Student: An arginine on one of the target's helices has several binder residues gathered around it. What are these proteins?

Tutor: The target is an HTH asnC-type domain-containing protein from Chloroflexota, possibly just one domain of it, and its partner is a 72-residue minibinder with two helices. All structures and binding effects here are computed predictions, not experimental results.

Student: So this is the target sequence: MSKFDPLDQAIITYLNRDARIPSARIARDLGVAERTVNNRIKRLVETKVIQLIAVVNPASFGYTIAVEIYCELEVGHQDQAIEAIGNMPEVSYIALSTGDQDISLQAFFKDSEEMHAFISQKLHHVPGMRRTRTILIPQIIKDNYQWIPPDQAFERAEGVS

And this is the starting binder: SRELRRYERLARRYEREYRRAKRAYEKDKREGGDSDEVQDKYDRAKVMLKKFYKKFKKFLKREKEKEKKQNQ

Co-folded model of the target and the binder:
Amino acid sequence: MSKFDPLDQAIITYLNRDARIPSARIARDLGVAERTVNNRIKRLVETKVIQLIAVVNPASFGYTIAVEIYCELEVGHQDQAIEAIGNMPEVSYIALSTGDQDISLQAFFKDSEEMHAFISQKLHHVPGMRRTRTILIPQIIKDNYQWIPPDQAFERAEGVS
Amino acid sequence: SRELRRYERLARRYEREYRRAKRAYEKDKREGGDSDEVQDKYDRAKVMLKKFYKKFKKFLKREKEKEKKQNQ
């Protein structure tokens, strides 16, 4: 059975469109009590189902160079590398990878000189870093914050037929 | 049809849950209560019923269009 219901779905959908929407507006639109909306938002945030954050556009600050970097690590260095890379302000995304690479990350820079310096002077000094491969990202079309669970994730399981 | 009967069974189930939650809400208010849990269950039941009927109306519209096309 799903831990989430259509009321959760509606609230998440409103917040994904505009995180600043007043809970009173959501409550009015849905015909429910504002405290119900507030209590559900609190639970969703506290259990890390959602995060209410601002998403910054790097290009607005002149950070127009976006890259994806794939990293190959020496055995036994994943935790150290993740911690080191995850603390770098240039890095906007980091994930463990399967297949040929150990880590994938995305980062933003003002120009090619910053990018090169980051790779050669910071990334190469991460413990266990063996090899990196950099791919320029000309344009991000859709980002992970635009994902919303499908209707099925909020539906009750039907009883035994 | 089989699918229509399934929608009708679900409608009765959601309506029962709504009525139960509404009665519990009204009882809580009569007794001077203001339980978050009772309010939440009532609000959940309202939204679930509303969403279900929106889906059911779409199904009925599609079946009507399908029947009209077959009778031409």

How do they meet?

Tutor: That arginine is the target's R35, and it sits by the binder's loop and the start of its second helix. This helix also faces the target's R40, T36, P6 and L7, while both binder helices reach the target's tail around R156. Each step is built on the best design so far and compared with it.

Student: What happens with D to S at position 40?

Tutor: The predicted effect is strongly negative. The binder's D40, in the second helix, forms a salt bridge with the target's R40. Serine is shorter and uncharged, which may be why no reliable binding arrangement emerges.

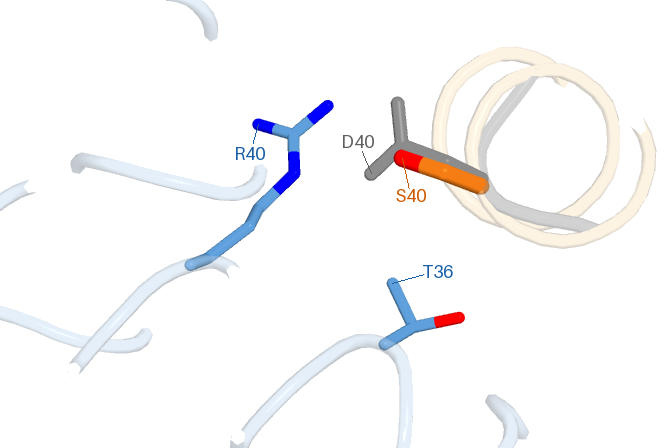
D to S at position 40, overlaid on the earlier pose near target T36 and R40, with the old side chain gray, the new one orange and target residues blue. The close-ups each come from a single predicted structure, whose polar contacts are dashed; the description keeps to bonds found in a majority of the models.

Student: And D to Q at position 40?

Tutor: This is predicted to destabilize the complex severely. Glutamine can hydrogen bond, but it lacks the charge for a salt bridge with the target's R40, and the binder's placement becomes uncertain.

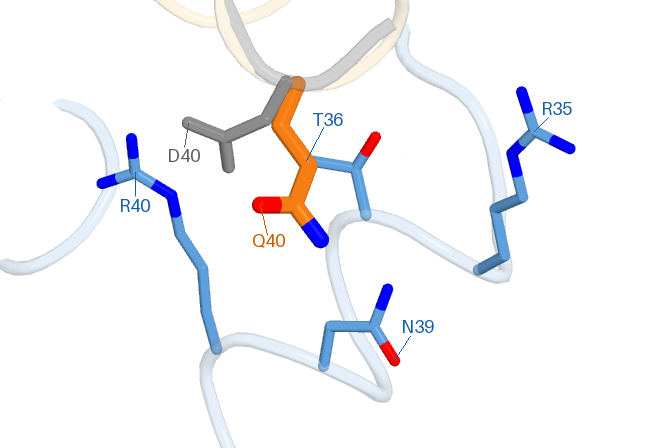
D to Q at position 40, overlaid on the earlier pose beside target R35, T36, N39 and R40.

Student: What about R to W at position 13?

Tutor: The predicted effect is heavily negative, with no dependable pose. The binder's R13, in the first helix, has no lasting contact with the target, so lost contacts don't explain this.

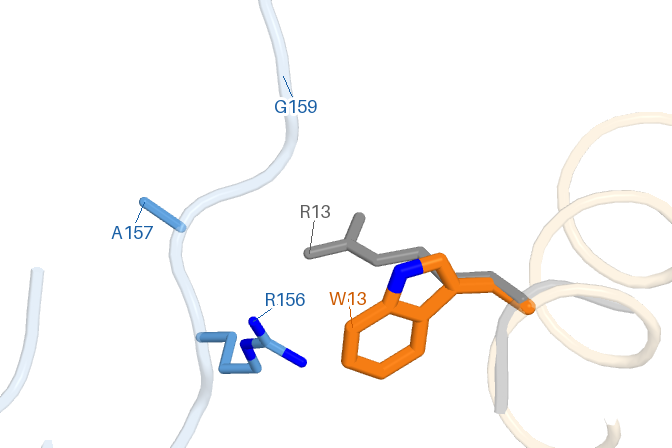
R to W at position 13, overlaid on the earlier pose near target R156, A157 and G159.

Student: How does D to P at position 43 fare?

Tutor: It is predicted to destabilize the complex greatly. The binder's D43 rests against the target's V32 and T36, and hydrogen bonds to T36 and the backbone of A33. Proline cannot make those bonds and tends to distort helices; either could account for the unresolved pose.

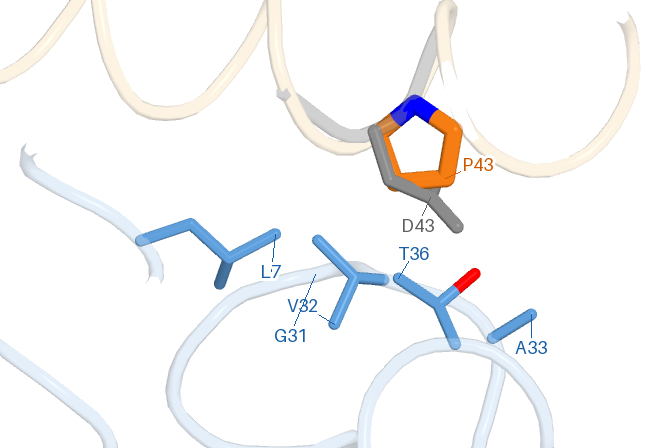
D to P at position 43, overlaid on the earlier pose among target L7, G31, V32, A33 and T36.

Student: Suppose we combine D to E at position 43 with K to M at position 55?

Tutor: The predicted effect is large and negative, and the binder finds no clear placement. Glutamate keeps the charge but may overshoot the hydrogen bonds of the binder's D43. Methionine gives up the salt bridge from the binder's K55 to the target's E155. This step cannot separate the two.

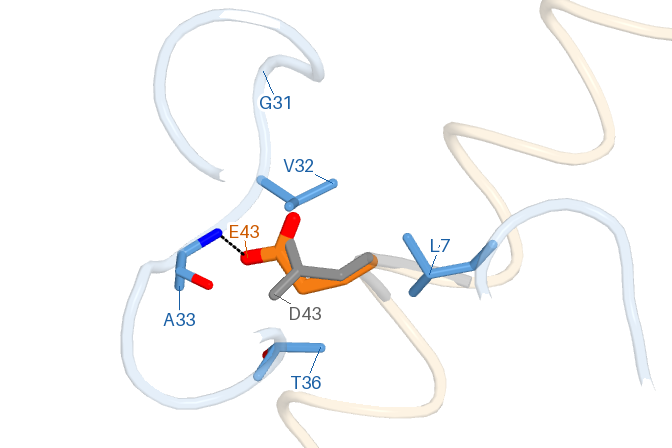
D to E at position 43, with target L7, G31, V32, A33 and T36.

Student: What does R to N at position 13 do?

Tutor: The predicted effect is about neutral. Neither side chain holds a contact with the target. Arginine seems dispensable here, so tryptophan's trouble probably comes from its own bulk or hydrophobicity.

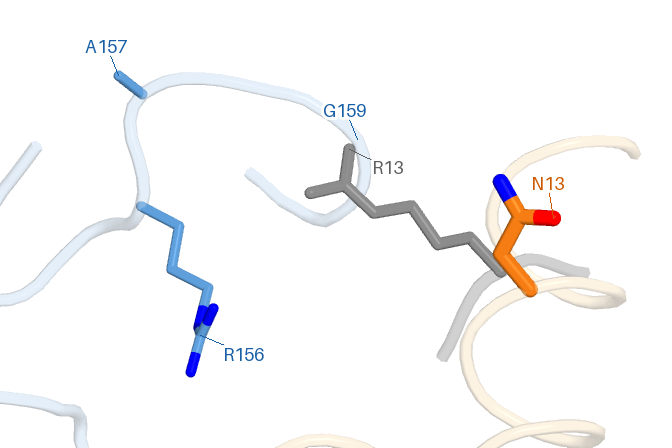
R to N at position 13, near target R156, A157 and G159.

Student: And D to V at position 43?

Tutor: That is predicted to destabilize the complex sharply, leaving the pose in doubt. Valine might lie against the target's V32, but its side chain cannot hydrogen bond to target A33 or T36. Packing alone appears insufficient.

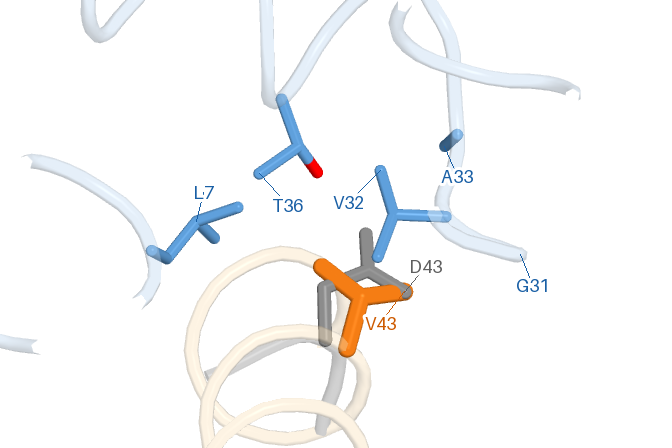
D to V at position 43, overlaid on the earlier pose among target L7, G31, V32, A33 and T36.

Student: What comes of L to H at position 10?

Tutor: Predicted stability is essentially unchanged. In the binder's first helix, leucine only grazes the target's E158, whereas histidine settles against it. The closer contact brings no evident benefit, so the mutation is not kept.

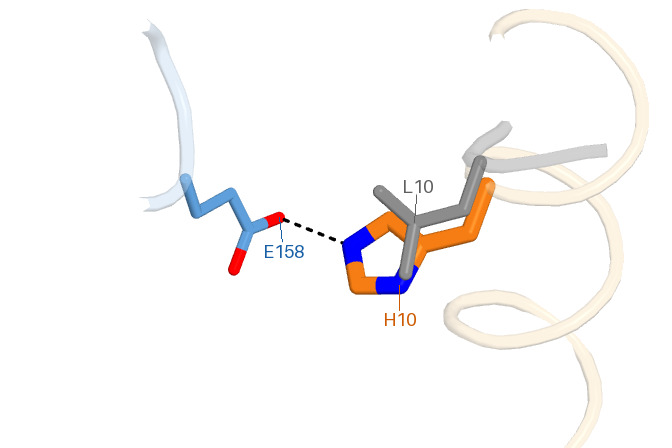
L to H at position 10, beside target E158.

Student: How about Q to R at position 39?

Tutor: Its predicted effect is strongly negative. The binder's Q39 lies against the target's A33 and R35 and hydrogen bonds to R35. Arginine would bring a longer, positive side chain up to that positive residue, a plausible reason why no convincing pose remains.

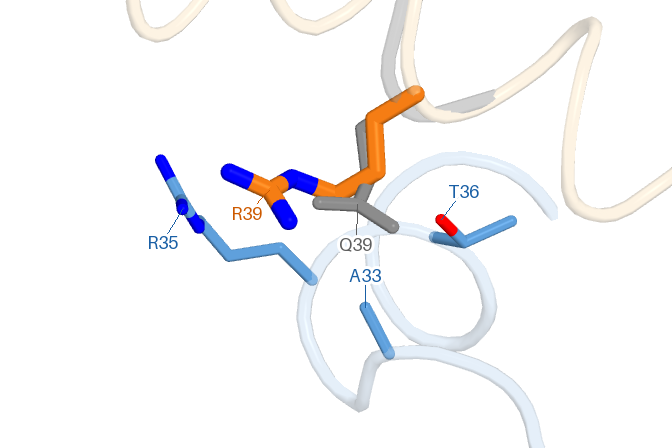
Q to R at position 39, with target A33, R35 and T36.

Student: And D to L at position 36?

Tutor: The predicted effect is roughly neutral. The binder's D36, early in the second helix, has a salt bridge to the target's R35 and a hydrogen bond to its N39. Leucine simply leans on R35, and the binder's Q39 loses its hydrogen bond too. Perhaps packing compensates, or those bonds contribute little.

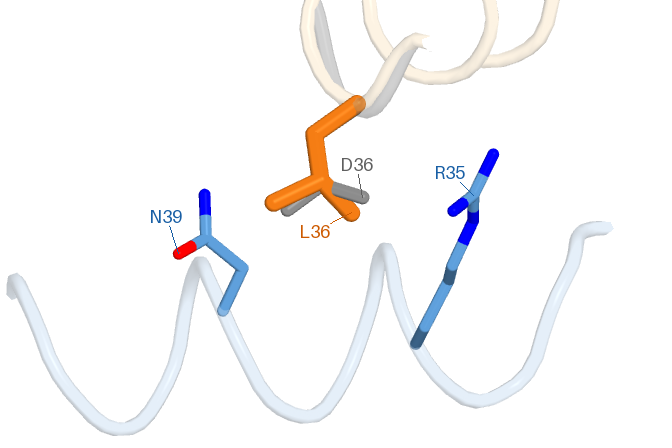
D to L at position 36, beside target R35 and N39.

Student: What about D to S at position 36?

Tutor: Again, little change in stability is predicted. Serine touches the target's R35 without aspartate's polar bonds, while the binder's Q39 and positively charged K29 both lose contact with R35. Since small and large replacements fare alike, the salt bridge looks optional. Still, nothing is gained, and aspartate stays.

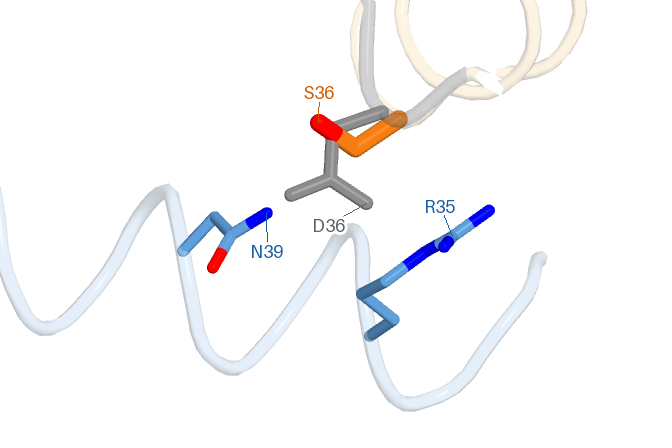
D to S at position 36, beside target R35 and N39.

Student: What does D to N at position 40 give?

Tutor: A negative predicted effect, though milder than with serine or glutamine. Asparagine hydrogen bonds to the target's R40 in place of the salt bridge. Together, these variants suggest that aspartate's shape helps preserve the pose and its charge adds to the predicted binding.

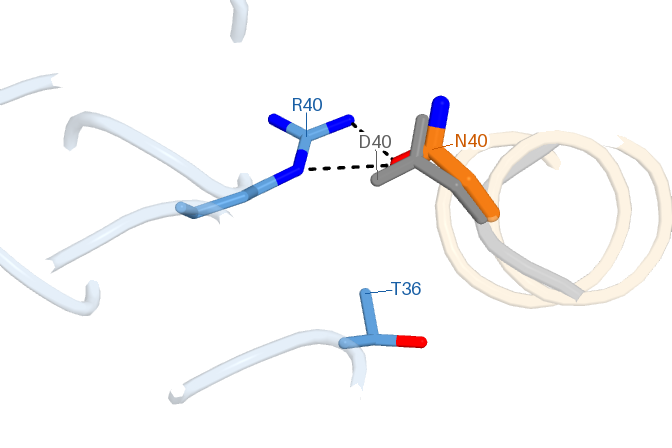
D to N at position 40, with target T36 and R40.

Student: Take Q to T at position 39 together with V to M at position 47.

Tutor: The pair is predicted to destabilize the complex. Threonine still touches and hydrogen bonds to the target's R35 but loses its A33. Farther along the helix, valine sits against the target's P6 and L7, whereas methionine meets L7 and L30. Either change in fit could be responsible.

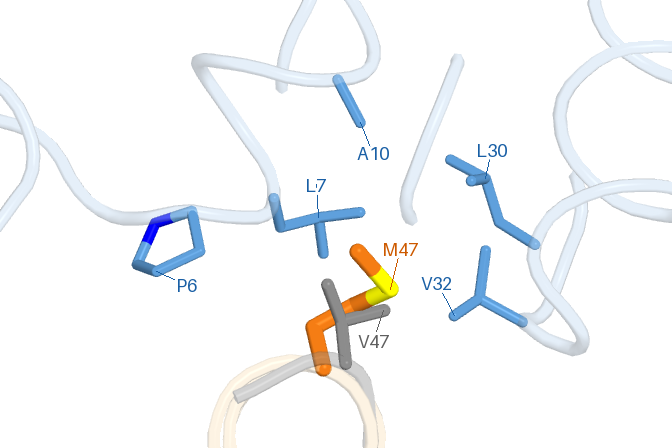
V to M at position 47, among target P6, L7, A10, L30 and V32.

Student: And D to E at position 28 with K to A at position 41?

Tutor: The predicted effect is positive, and this becomes the best design so far. Neither position keeps a contact with the target, before or after. The binder's K29 is no longer near the target's R35, which may ease repulsion, although that also happens with serine at position 36 without a gain. Both new residues generally favor helices, but the cause is unclear, and neither mutation can take the credit alone.

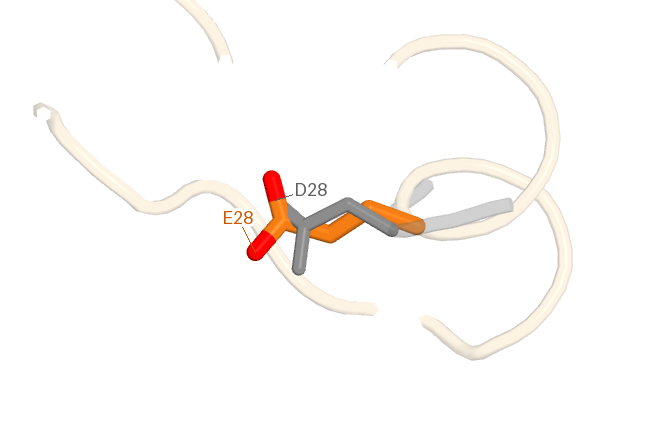
D to E at position 28, with no target residue near enough to draw.

Student: What happens with K to D at position 51?

Tutor: It is predicted to stabilize the complex, so it is carried forward. Lysine, in the second helix, touches the target's P6 and hydrogen bonds to its Q9. Aspartate keeps the P6 contact and trades that bond for a salt bridge to the target's R156, so the charge reversal seems to suit this patch.

The pose shifts as well. Binder R6 meets target G159, binder Y14 meets target A157, and binder R44 leaves the like-charged target R156 and pairs with target E155. These changes may share in the gain.

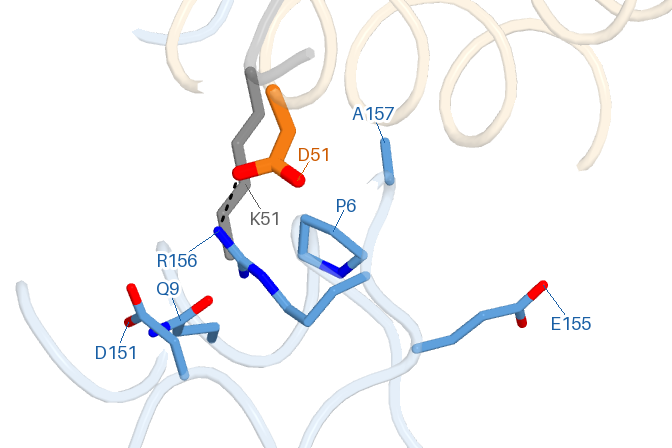
K to D at position 51, with target P6, Q9, D151, E155, R156 and A157.

Student: How do Y to F at position 7 and D to M at position 43 do together?

Tutor: Their predicted effect is severely negative, with no trustworthy pose. The binder's Y7, which lies against the target's V160, loses only a hydroxyl. Methionine gives up the hydrogen bonds to target A33 and T36, making it the likelier cause given the other changes at position 43, but it is not isolated here.

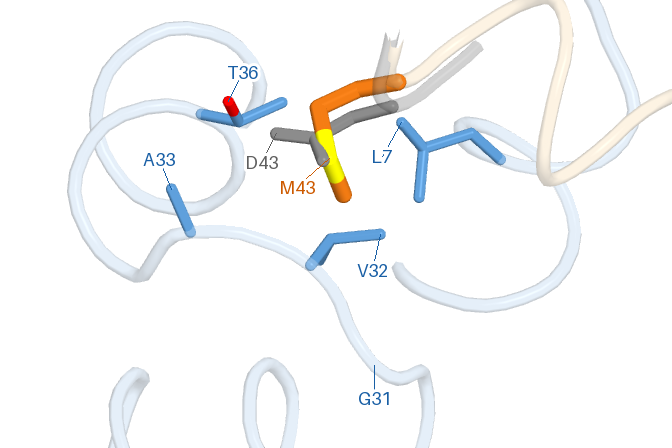
D to M at position 43, overlaid on the earlier pose among target L7, G31, V32, A33 and T36.

Student: And K to Q at position 50?

Tutor: The predicted effect is positive, and glutamine joins the best design so far. Lysine, in the second helix, only brushes the target's D29, while glutamine hydrogen bonds to the backbone of target L30. A neutral amide apparently suits that backbone well. Elsewhere, binder R13 comes to rest on target A157, and binder R44 loses its salt bridge to target E155.

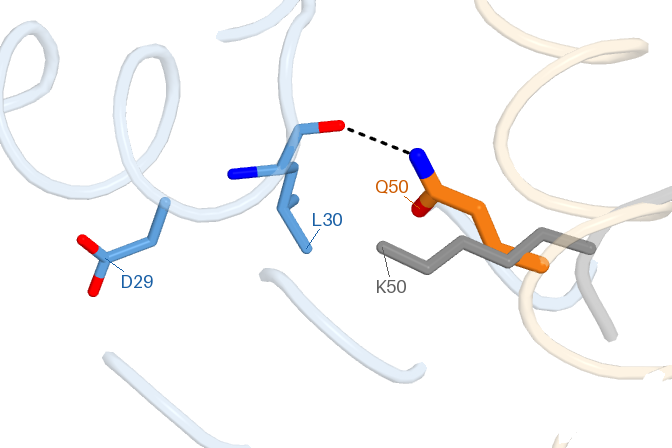
K to Q at position 50, beside target D29 and L30.

Student: What about D to T at position 34 plus D to N at position 43?

Tutor: Together they are predicted to destabilize the complex greatly, and the pose is unsettled. Threonine removes the salt bridge from the binder's loop to the target's R35. Asparagine resembles aspartate but swaps an oxygen for a hydrogen bond donor, which may suit target A33 and T36 poorly. We cannot apportion the loss.

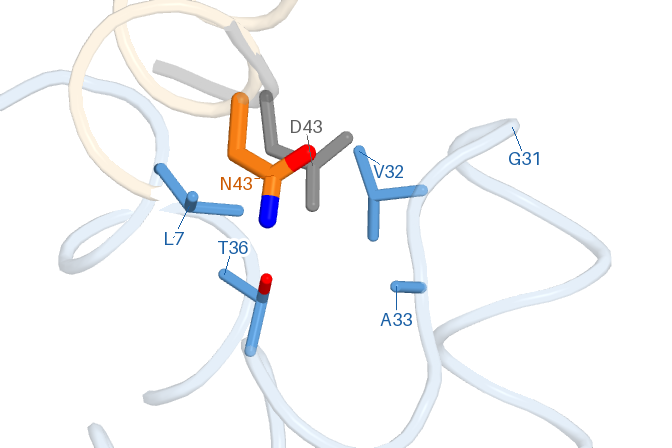
D to N at position 43, overlaid on the earlier pose among target L7, G31, V32, A33 and T36.

Student: And D to A at position 36 with V to A at position 47?

Tutor: The predicted effect is strongly negative. Alanine at 36 touches the target's R35 without the polar bonds, and alanine at 47 keeps target L7 but loses P6. Binder S35 and Q39 also lose, respectively, a backbone hydrogen bond and packing with target R35, and binder R13 leaves target A157. Since position 36 tolerates other replacements, suspicion falls on the shrunken side chain at 47, though that remains an inference.

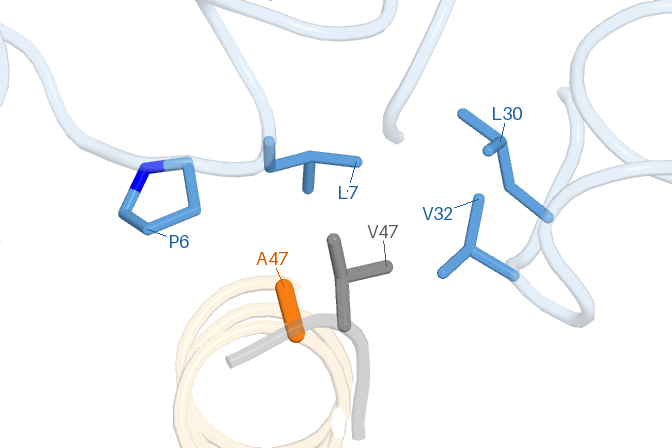
V to A at position 47, among target P6, L7, L30 and V32.

Student: Which design comes out best overall?

Tutor: The one with D to E at position 28, K to A at position 41, K to Q at position 50 and K to D at position 51. Its predicted effect relative to the start is strongly positive, and its interface is modelled with confidence. Its sequence is: SRELRRYERLARRYEREYRRAKRAYEKEKREGGDSDEVQDAYDRAKVMLQDFYKKFKKFLKREKEKEKKQNQ

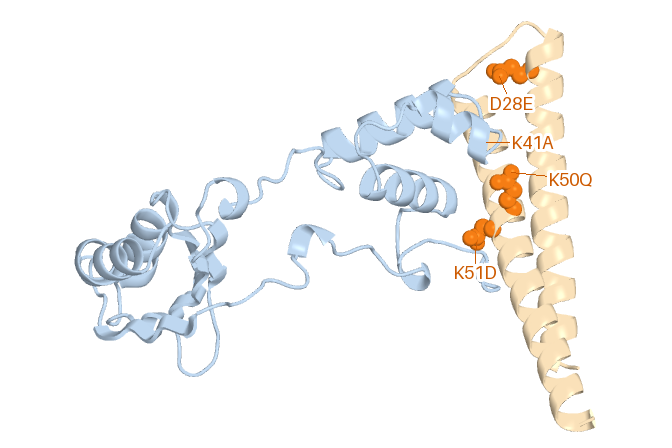
The final complex, with the target pale blue, the binder pale orange and the side chains that differ from the start as orange spheres.

Student: So what does this target want from a binder?

Tutor: The predictions favor a second helix with aspartate at 40 for the target's R40, and aspartate at 43 for its T36 and A33 backbone. They favor glutamine at 39 beside target R35, glutamine at 50 for the target's L30 backbone, and aspartate at 51 for its R156. Valine at 47 covers target P6 and L7, and aspartate at 34 pairs with target R35, although both are changed only alongside other mutations. Position 36 is more forgiving.

They argue against losing the charge at 40, replacing the aspartate at 43, putting arginine at 39 opposite the target's R35, or placing tryptophan at 13. Overall, they favor short acidic side chains facing the target's arginines and well-placed hydrogen bonds to its backbone, around a small hydrophobic patch.